# Shaping a nanobody interface against a Methylobacterium DUF6894 protein

The target was a DUF6894 family protein from Methylobacterium: MKRDLVEPSIGKQMQRFYFDVQNDEAETDHVGVLCRDLDGVRACAVRTAACIAAEEAALRSHYHIIIIVRNEDGQTVFKTSLHIASV

The starting binder was a nanobody: QVQLQESGGGLVQAGGSLRLSCAASGRTFILQSMGWFRQAPGKEREFVAAIELDVGQTYDADSVKGRFAISRDNAKNTVYLQMNSLKPEDTAVYYCAASAYTNLRDVSDGKLYWGQGTQVTVSS

Here is the predicted structure of the unmutated complex.
């Protein structure tokens, strides 16, 4: 609110976030993705989980994937998971 | 089911330029990254350059930094590798790769889609 009243809410500096994937193995992201804010981080993490699951879960009765997002200091700032169980 | 088709390889003299293209087809909506690896005779396949398809962020290997540039089309299913100031050491088969992951560099080869490769030969 205060920032919107003082100036247009644009021009936040991009920060780099690292999207580690845990499924049937652990894939550590050493490249990272530039995101404007935590809403962008959430969108990227959820999309990553969904896109990977669309490929990896098709022939499985059980599938689980976790996306763990780290900032440039190595701190976890967001985490999401997707679980598929076919009955 | 994603298929990748490379084009644009060939023979070029040192100092010259080439532009490679890679078109993705099939279930391309799951792709988040596309890029290039290369393999010279007798060497391990090595990462060259990649682009994250949503935000358009690029990254490249130190050996090609400043000489190669990767870009994408508006539909985000074709990527291009502009190769300038080519050296004999750039001679290799160039493979297009794609993934549902945000990058190609930190992902097991078995989780990537691969093209068949295109030969680039740089003569002195």
């Amino acid at each position: 609110m205060k920032r919107d009243l003082v100036e247009p809410s644009i021009g936040k500096q991009m920060q780099r976030f690292y999207f580690d994937v845990q499924n049937d193995e652990a894939e550590t992201d050493h490249v990272g993705v530039l995101c404007r804010d935590l809403d962008g981080v959430r969108a990227c993490a959820v999309r990553t989980a969904a896109c990977i699951a669309a490929e990896e879960a098709a022939l499985r009765s059980h599938y689980h994937i976790i996306i763990i997002v780290r900032n440039e200091d190595g701190q976890t700032v967001f985490k999401t998971s997707l679980h598929i169980a076919s009955v | 089911q994603v298929q990748l088709q490379e084009s644009g390889g060939g023979l070029v003299q040192a100092g010259g330029s080439l532009r490679l293209s890679c078109a993705a087809s099939g279930r391309t909506f799951i792709l988040q990254s596309m890029g290039w690896f290369r393999q010279a005779p007798g060497k391990e396949r090595e990462f060259v350059a990649a682009i994250e398809l949503d935000v358009g962020q690029t990254y490249d290997a130190d050996s090609v930094k400043g000489r190669f540039a990767i870009s994408r089309d508006n539909a985000k299913n074709t990527v291009y590798l502009q190769m300038n100031s080519l050296k004999p050491e750039d001679t290799a088969v160039y493979y297009c790769a794609a993934s549902a992951y945000t990058n190609l560099r930190d992902v097991s080869d078995g989780k990537l889609y691969w093209g068949q490769g295109t030969q680039v030969t740089v003569s002195s």

The site combined a helical face, including target Arg47, Cys51, Ile52 and Glu55, with strands and loops bearing acidic Glu27 and Asp29 and hydrophobic Val31 and Val33. The binder's CDR1 lay against the helix, CDR2 met the region around the valines, and CDR3 spanned both.

All structures and outcomes here were predicted computationally, and none has been tested in the laboratory. Residues are numbered sequentially along each chain, not by an antibody scheme.

## The helical face and the centre of CDR3

The Q32E variant scored far below the starting design. Binder Gln32 in CDR1 had rested against target Arg47 and hydrogen-bonded to target Thr48. A glutamate might seem to suit the arginine, but the variant could not be placed reliably, perhaps because burying a charge there was too costly.

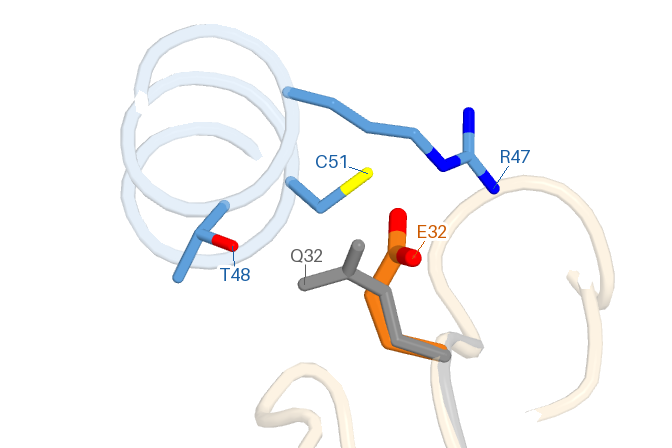
Q32E is overlaid on the earlier pose near target Arg47, Thr48 and Cys51, with the old side chain gray, the new one orange and target residues blue. The close-ups each come from a single predicted structure, whose polar contacts are dashed; the text goes by what most predictions agree on, which may be fewer bonds.

Y101W, in CDR3, underperformed the start by a wide margin in silico. The tyrosine had fitted among target Val21, Glu27 and Ile52 while hydrogen-bonding to target Asn23 and Glu56. Tryptophan gave no dependable complex, possibly because it is larger and lacks the hydroxyl.

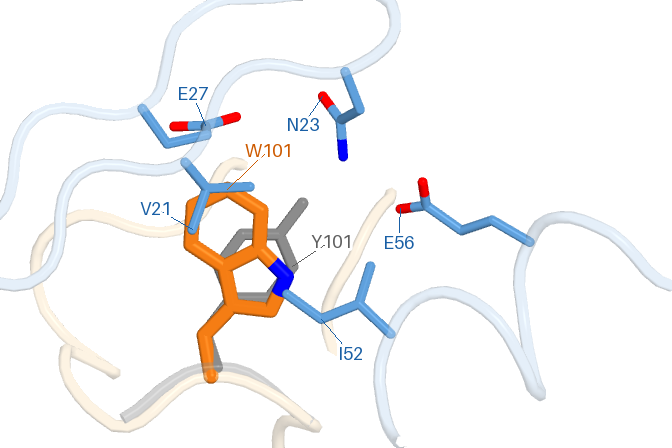
Y101W is overlaid on the earlier pose among target Val21, Asn23, Glu27, Ile52 and Glu56.

## The acidic loop and its surroundings

With N103G, the modelled interface deteriorated sharply. Binder Asn103 had hydrogen-bonded to target Asp29 and leaned on target Val31. Glycine removes that side chain and may loosen CDR3, either of which could explain why the binder's position became uncertain.

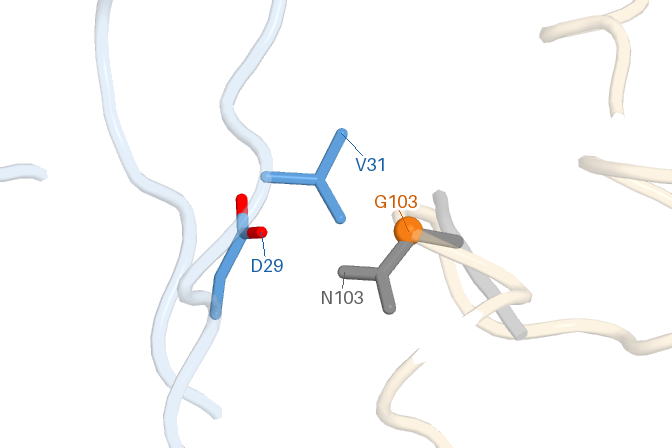
N103G is shown beside target Asp29 and Val31.

I30F+Y59R+D106V fell far below the start. Binder Ile30 had touched target Glu55, binder Tyr59 had covered target Val31, and binder Asp106 had hydrogen-bonded to target His30. No clear binding mode remained, and with every CDR altered, no single mutation could be blamed.

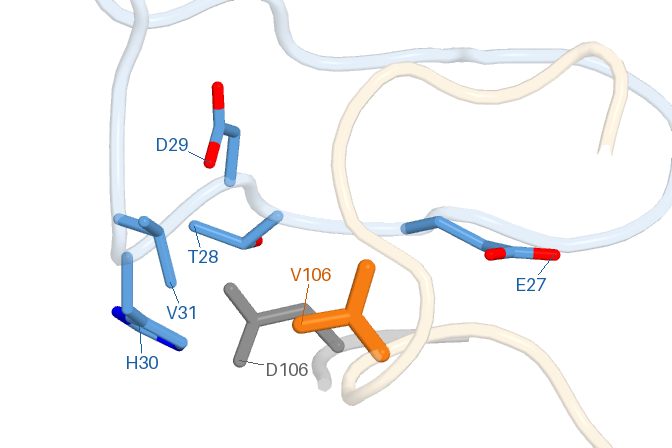
D106V is shown against the target loop from Glu27 to Val31.

Y59W+A100I+S108A also underperformed heavily in silico. It enlarged the ring beside target Val31, added bulk where binder Ala100 met target Cys51 and Ile52, and removed the serine hydroxyl bonded to target Glu25 and Glu27. Crowding or lost hydrogen bonds might account for the lack of a reliable pose.

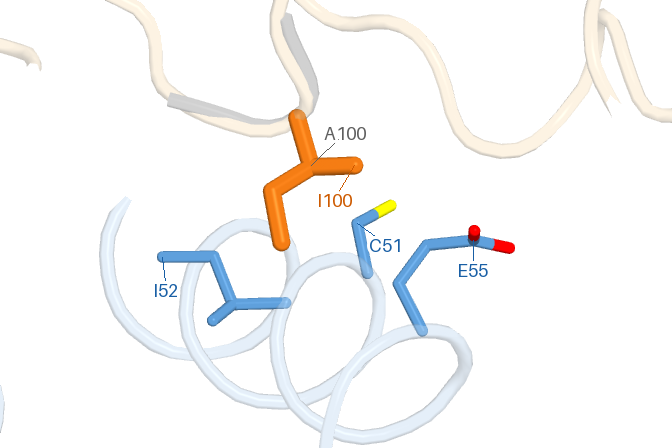
A100I is overlaid on the earlier pose beside target Cys51, Ile52 and Glu55.

## Between the helix, the strand and the loops

Q32L+E52F+R105E scored above the start and became the running best. Binder Leu32 gave up the hydrogen bond to target Thr48 but lay against target Arg47, Thr48 and Cys51. In CDR2, where Glu52 had lacked a steady partner, Phe52 reached the hydrophobic target residues Val33 and Cys44. Binder position 105 exchanged contact with target Val31 for a salt bridge to target Arg3.

Elsewhere, binder Asp54 gained a salt bridge to target Arg47, and framework Phe47 of the binder met target Arg3. Better nonpolar packing and charge pairing probably contributed, although this variant did not separate them.

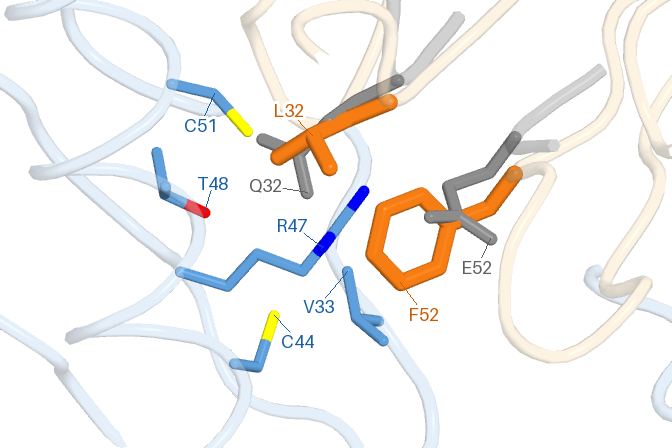
Q32L and E52F are shown with target Val33, Cys44, Arg47, Thr48 and Cys51.

D106S scored about level with the running best and was not retained. Serine kept the hydrogen bond to the backbone of target His30 but lost those to its side chain and to the backbone of target Val31. Relief of repulsion from target Asp29 may have offset the losses.

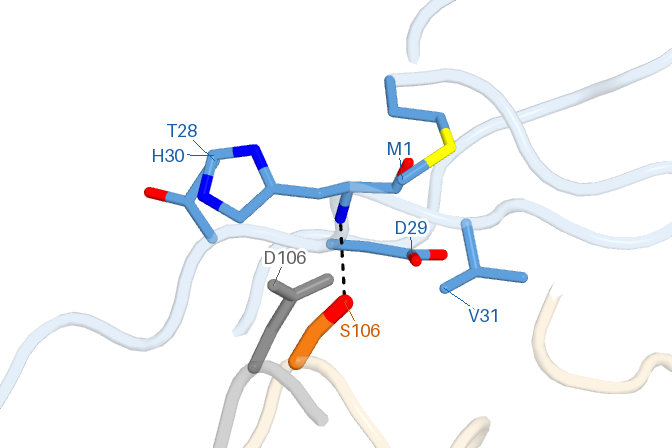
D106S is shown beside target Thr28, Asp29, His30 and Val31.

F52V made the modelled interface much worse. The phenylalanine had spanned target Val33 and Cys44, whereas valine only grazed Val33, and the backbone hydrogen bond between binder Thr58 and target Val6 also disappeared. Hydrophobicity alone was apparently insufficient without the reach of the ring.

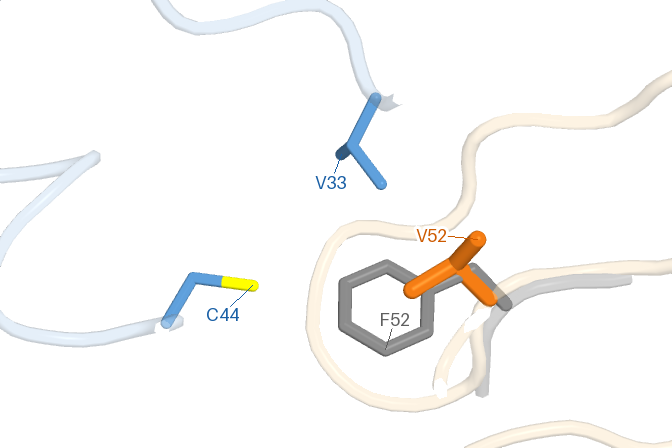
F52V is shown with target Val33 and Cys44.

## CDR3 between the helix and the acidic loop

A100P+N103K+E105P scored far below the running best. The replaced residues had supplied packing against target Cys51 and Ile52, a hydrogen bond to target Asp29 and the salt bridge to target Arg3. Prolines restrict the backbone and may have distorted CDR3. Lysine, despite the nearby acid, did not secure a trustworthy pose.

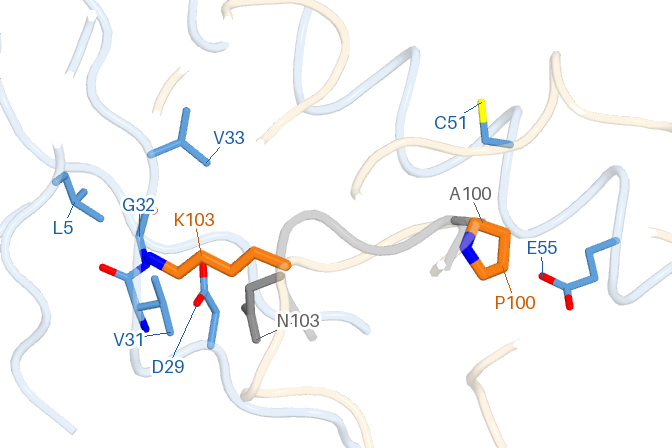
A100P and N103K are overlaid on the earlier pose near target Asp29, Val31, Cys51 and Glu55.

Y101R outperformed the running best in silico and took its place. Arginine gave up the tyrosine's hydrogen bonds to target Asn23 and Glu56, kept contact with target Ile52, and formed salt bridges with target Glu27 and Glu55. Binder Gln1 also gained contact with target Glu55. A long aliphatic stem ending in a positive charge seems well matched to a hydrophobic patch bordered by acids.

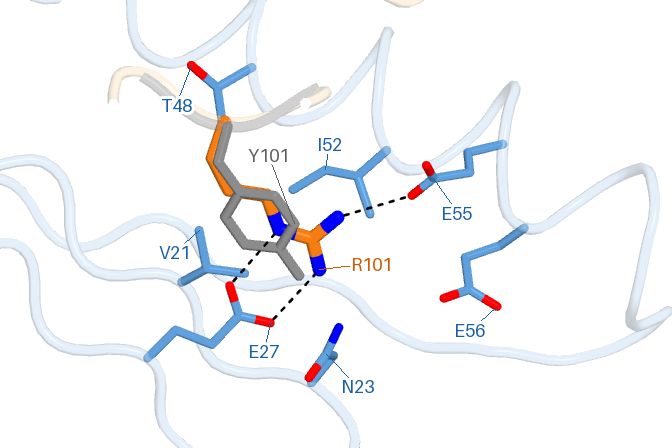
Y101R is shown among target Val21, Asn23, Glu27, Ile52, Glu55 and Glu56.

With F52L+A100V+N103E, the modelled interface deteriorated severely, and the binder had no well-defined placement. The mutations removed the ring at target Val33 and Cys44, added branching against target Cys51 and Ile52, and put an acid where asparagine had bonded to target Asp29. Lost packing, crowding and repulsion were all plausible causes.

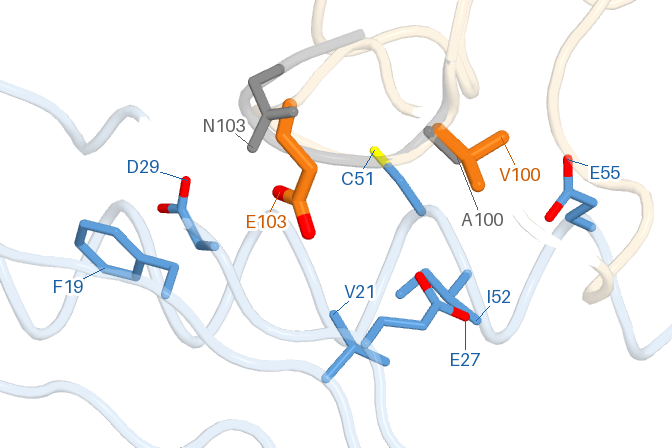
A100V and N103E are overlaid on the earlier pose near target Glu27, Asp29, Cys51 and Ile52.

R101N fell far short of the running best. Arginine had linked target Glu27 and Glu55, whereas asparagine yielded no convincing complex. Because neutral tyrosine had been workable here, the loss of length and of packing against target Ile52 probably mattered alongside the loss of charge.

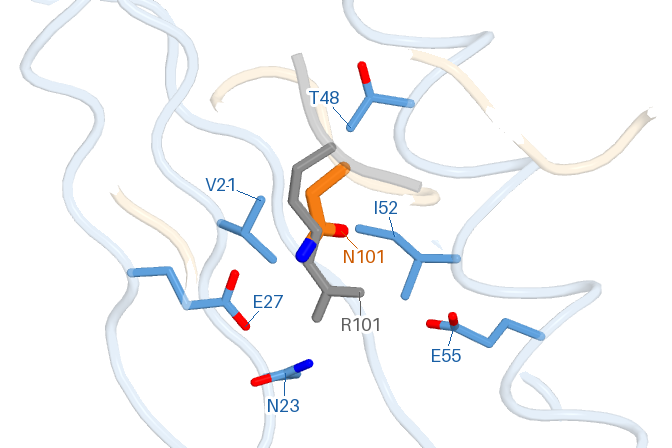
R101N is overlaid on the earlier pose near target Glu27, Ile52 and Glu55.

L32P+R101D+D106G greatly underperformed in silico and could not be positioned with confidence. Proline replaced the leucine lying on the target helix, aspartate reversed the charge facing target Glu27 and Glu55, and glycine removed the side chain at target His30. The charge reversal was a likely contributor, but was not tested alone.

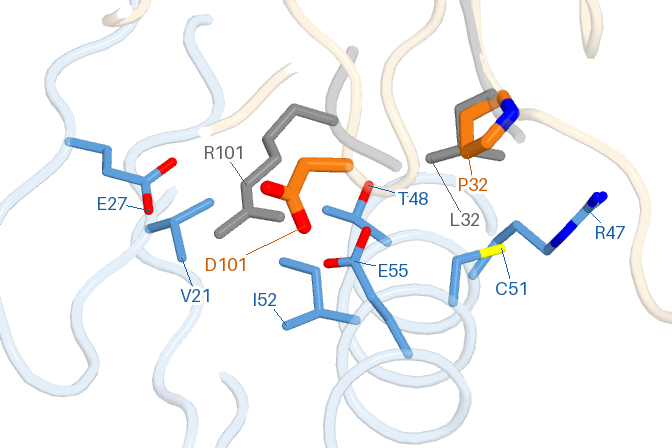
R101D and L32P are overlaid on the earlier pose near target Glu27, Arg47, Thr48, Cys51 and Glu55.

## CDR1, CDR2 and their neighbours

F29N+L31I+Y59F scored below the running best. Binder Phe29 and Leu31 had only brushed the target helix, and their replacements did no more. Binder Tyr59 had contacted target Arg3, Leu5 and Val31, but phenylalanine kept only Val31. Reduced contact with the target's N-terminal segment may have mattered, as may a change in CDR1 shape.

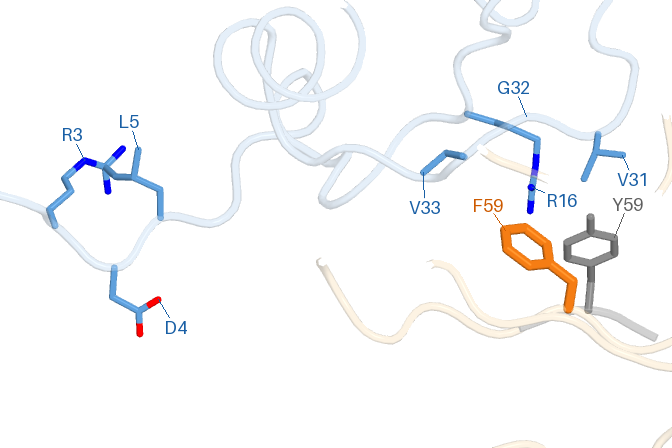
Y59F is shown with target Arg3, Leu5 and Val31.

R27K+T58G+D106E underperformed the running best in silico. Lysine lost the hydrogen bond from binder Arg27 to the backbone of target Ala54, and binder Gln1 and Ile30 lost contact with target Glu55. Binder Gly58 preserved the backbone bond to target Val6, while binder Glu106 still bonded to target His30 and remained near the like-charged Asp29. The losses thus clustered on the helix, although their cause was not isolated.

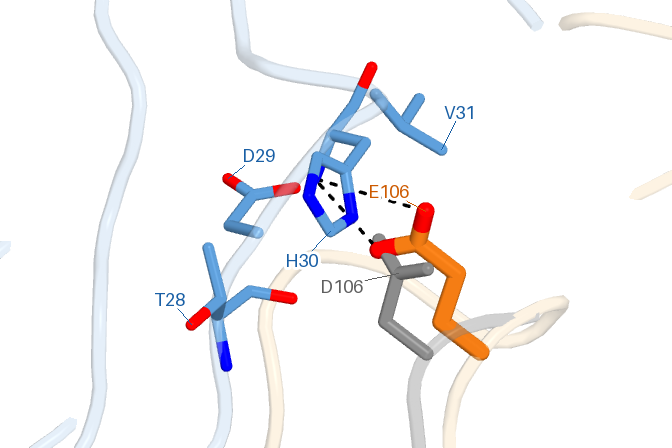
D106E is shown beside target Thr28, Asp29, His30 and Val31.

Under V55S+A100G+E105R, the modelled interface deteriorated greatly. Binder position 55 lost its faint contact with target Glu7 and Pro8, and binder Gly100 merely skimmed the helix on which alanine had sat. Restoring binder Arg105 traded the salt bridge to target Arg3 for contact with target Val31. This was consistent with useful roles for the alanine methyl and the glutamate, without proving either.

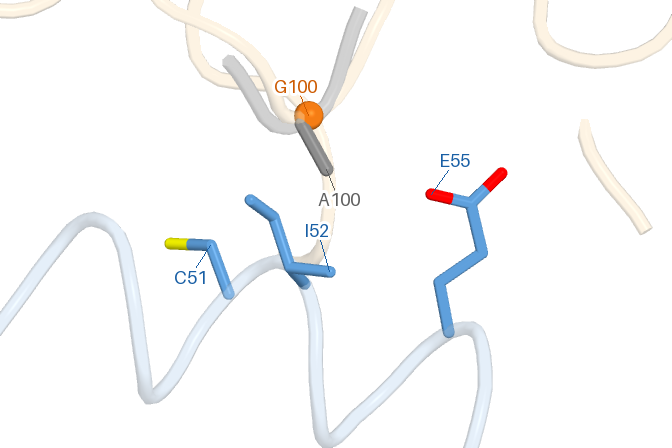
A100G is shown beside target Cys51, Ile52 and Glu55.

G56P left the predicted outcome essentially unchanged and was not carried forward. The CDR2 glycine had lightly touched target Val6 and Pro8, and proline settled against target Glu7. Binder Phe52 exchanged target Cys44 for Leu5, suggesting rearrangement without net gain.

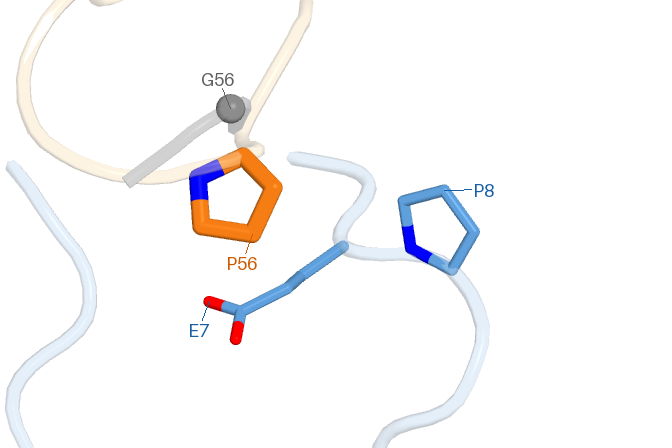
G56P is shown with target Glu7 and Pro8.

## The whole interface

The overall best design carried Q32L+E52F+Y101R+R105E. It scored far above the start, and its interface was predicted with confidence.

Its sequence was: QVQLQESGGGLVQAGGSLRLSCAASGRTFILLSMGWFRQAPGKEREFVAAIFLDVGQTYDADSVKGRFAISRDNAKNTVYLQMNSLKPEDTAVYYCAASARTNLEDVSDGKLYWGQGTQVTVSS

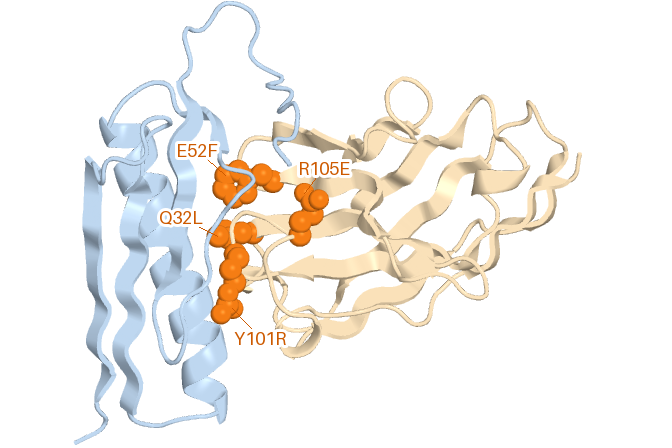
The final complex is shown with the target pale blue, the binder pale orange and the side chains that differ from the start as orange spheres.

The predictions favored a binder with nonpolar contacts flanked by complementary charges. Single mutations gave the clearest support for a long, positive side chain at binder position 101, between target Glu27 and Glu55, an aromatic ring at 52 over target Val33 and Cys44, and asparagine at 103 beside target Asp29. Combined mutations suggested, less directly, leucine at 32 and a small alanine at 100 against the helix, glutamate at 105 facing target Arg3, and retention of binder Arg27 and Tyr59.

Serine at binder position 106 and proline at 56 were tolerated without benefit. The predictions argued against glutamate at 32, valine at 52, tryptophan or a short polar residue at 101, and glycine at 103. Every variant that replaced binder Ala100 also fared poorly, though always alongside other mutations.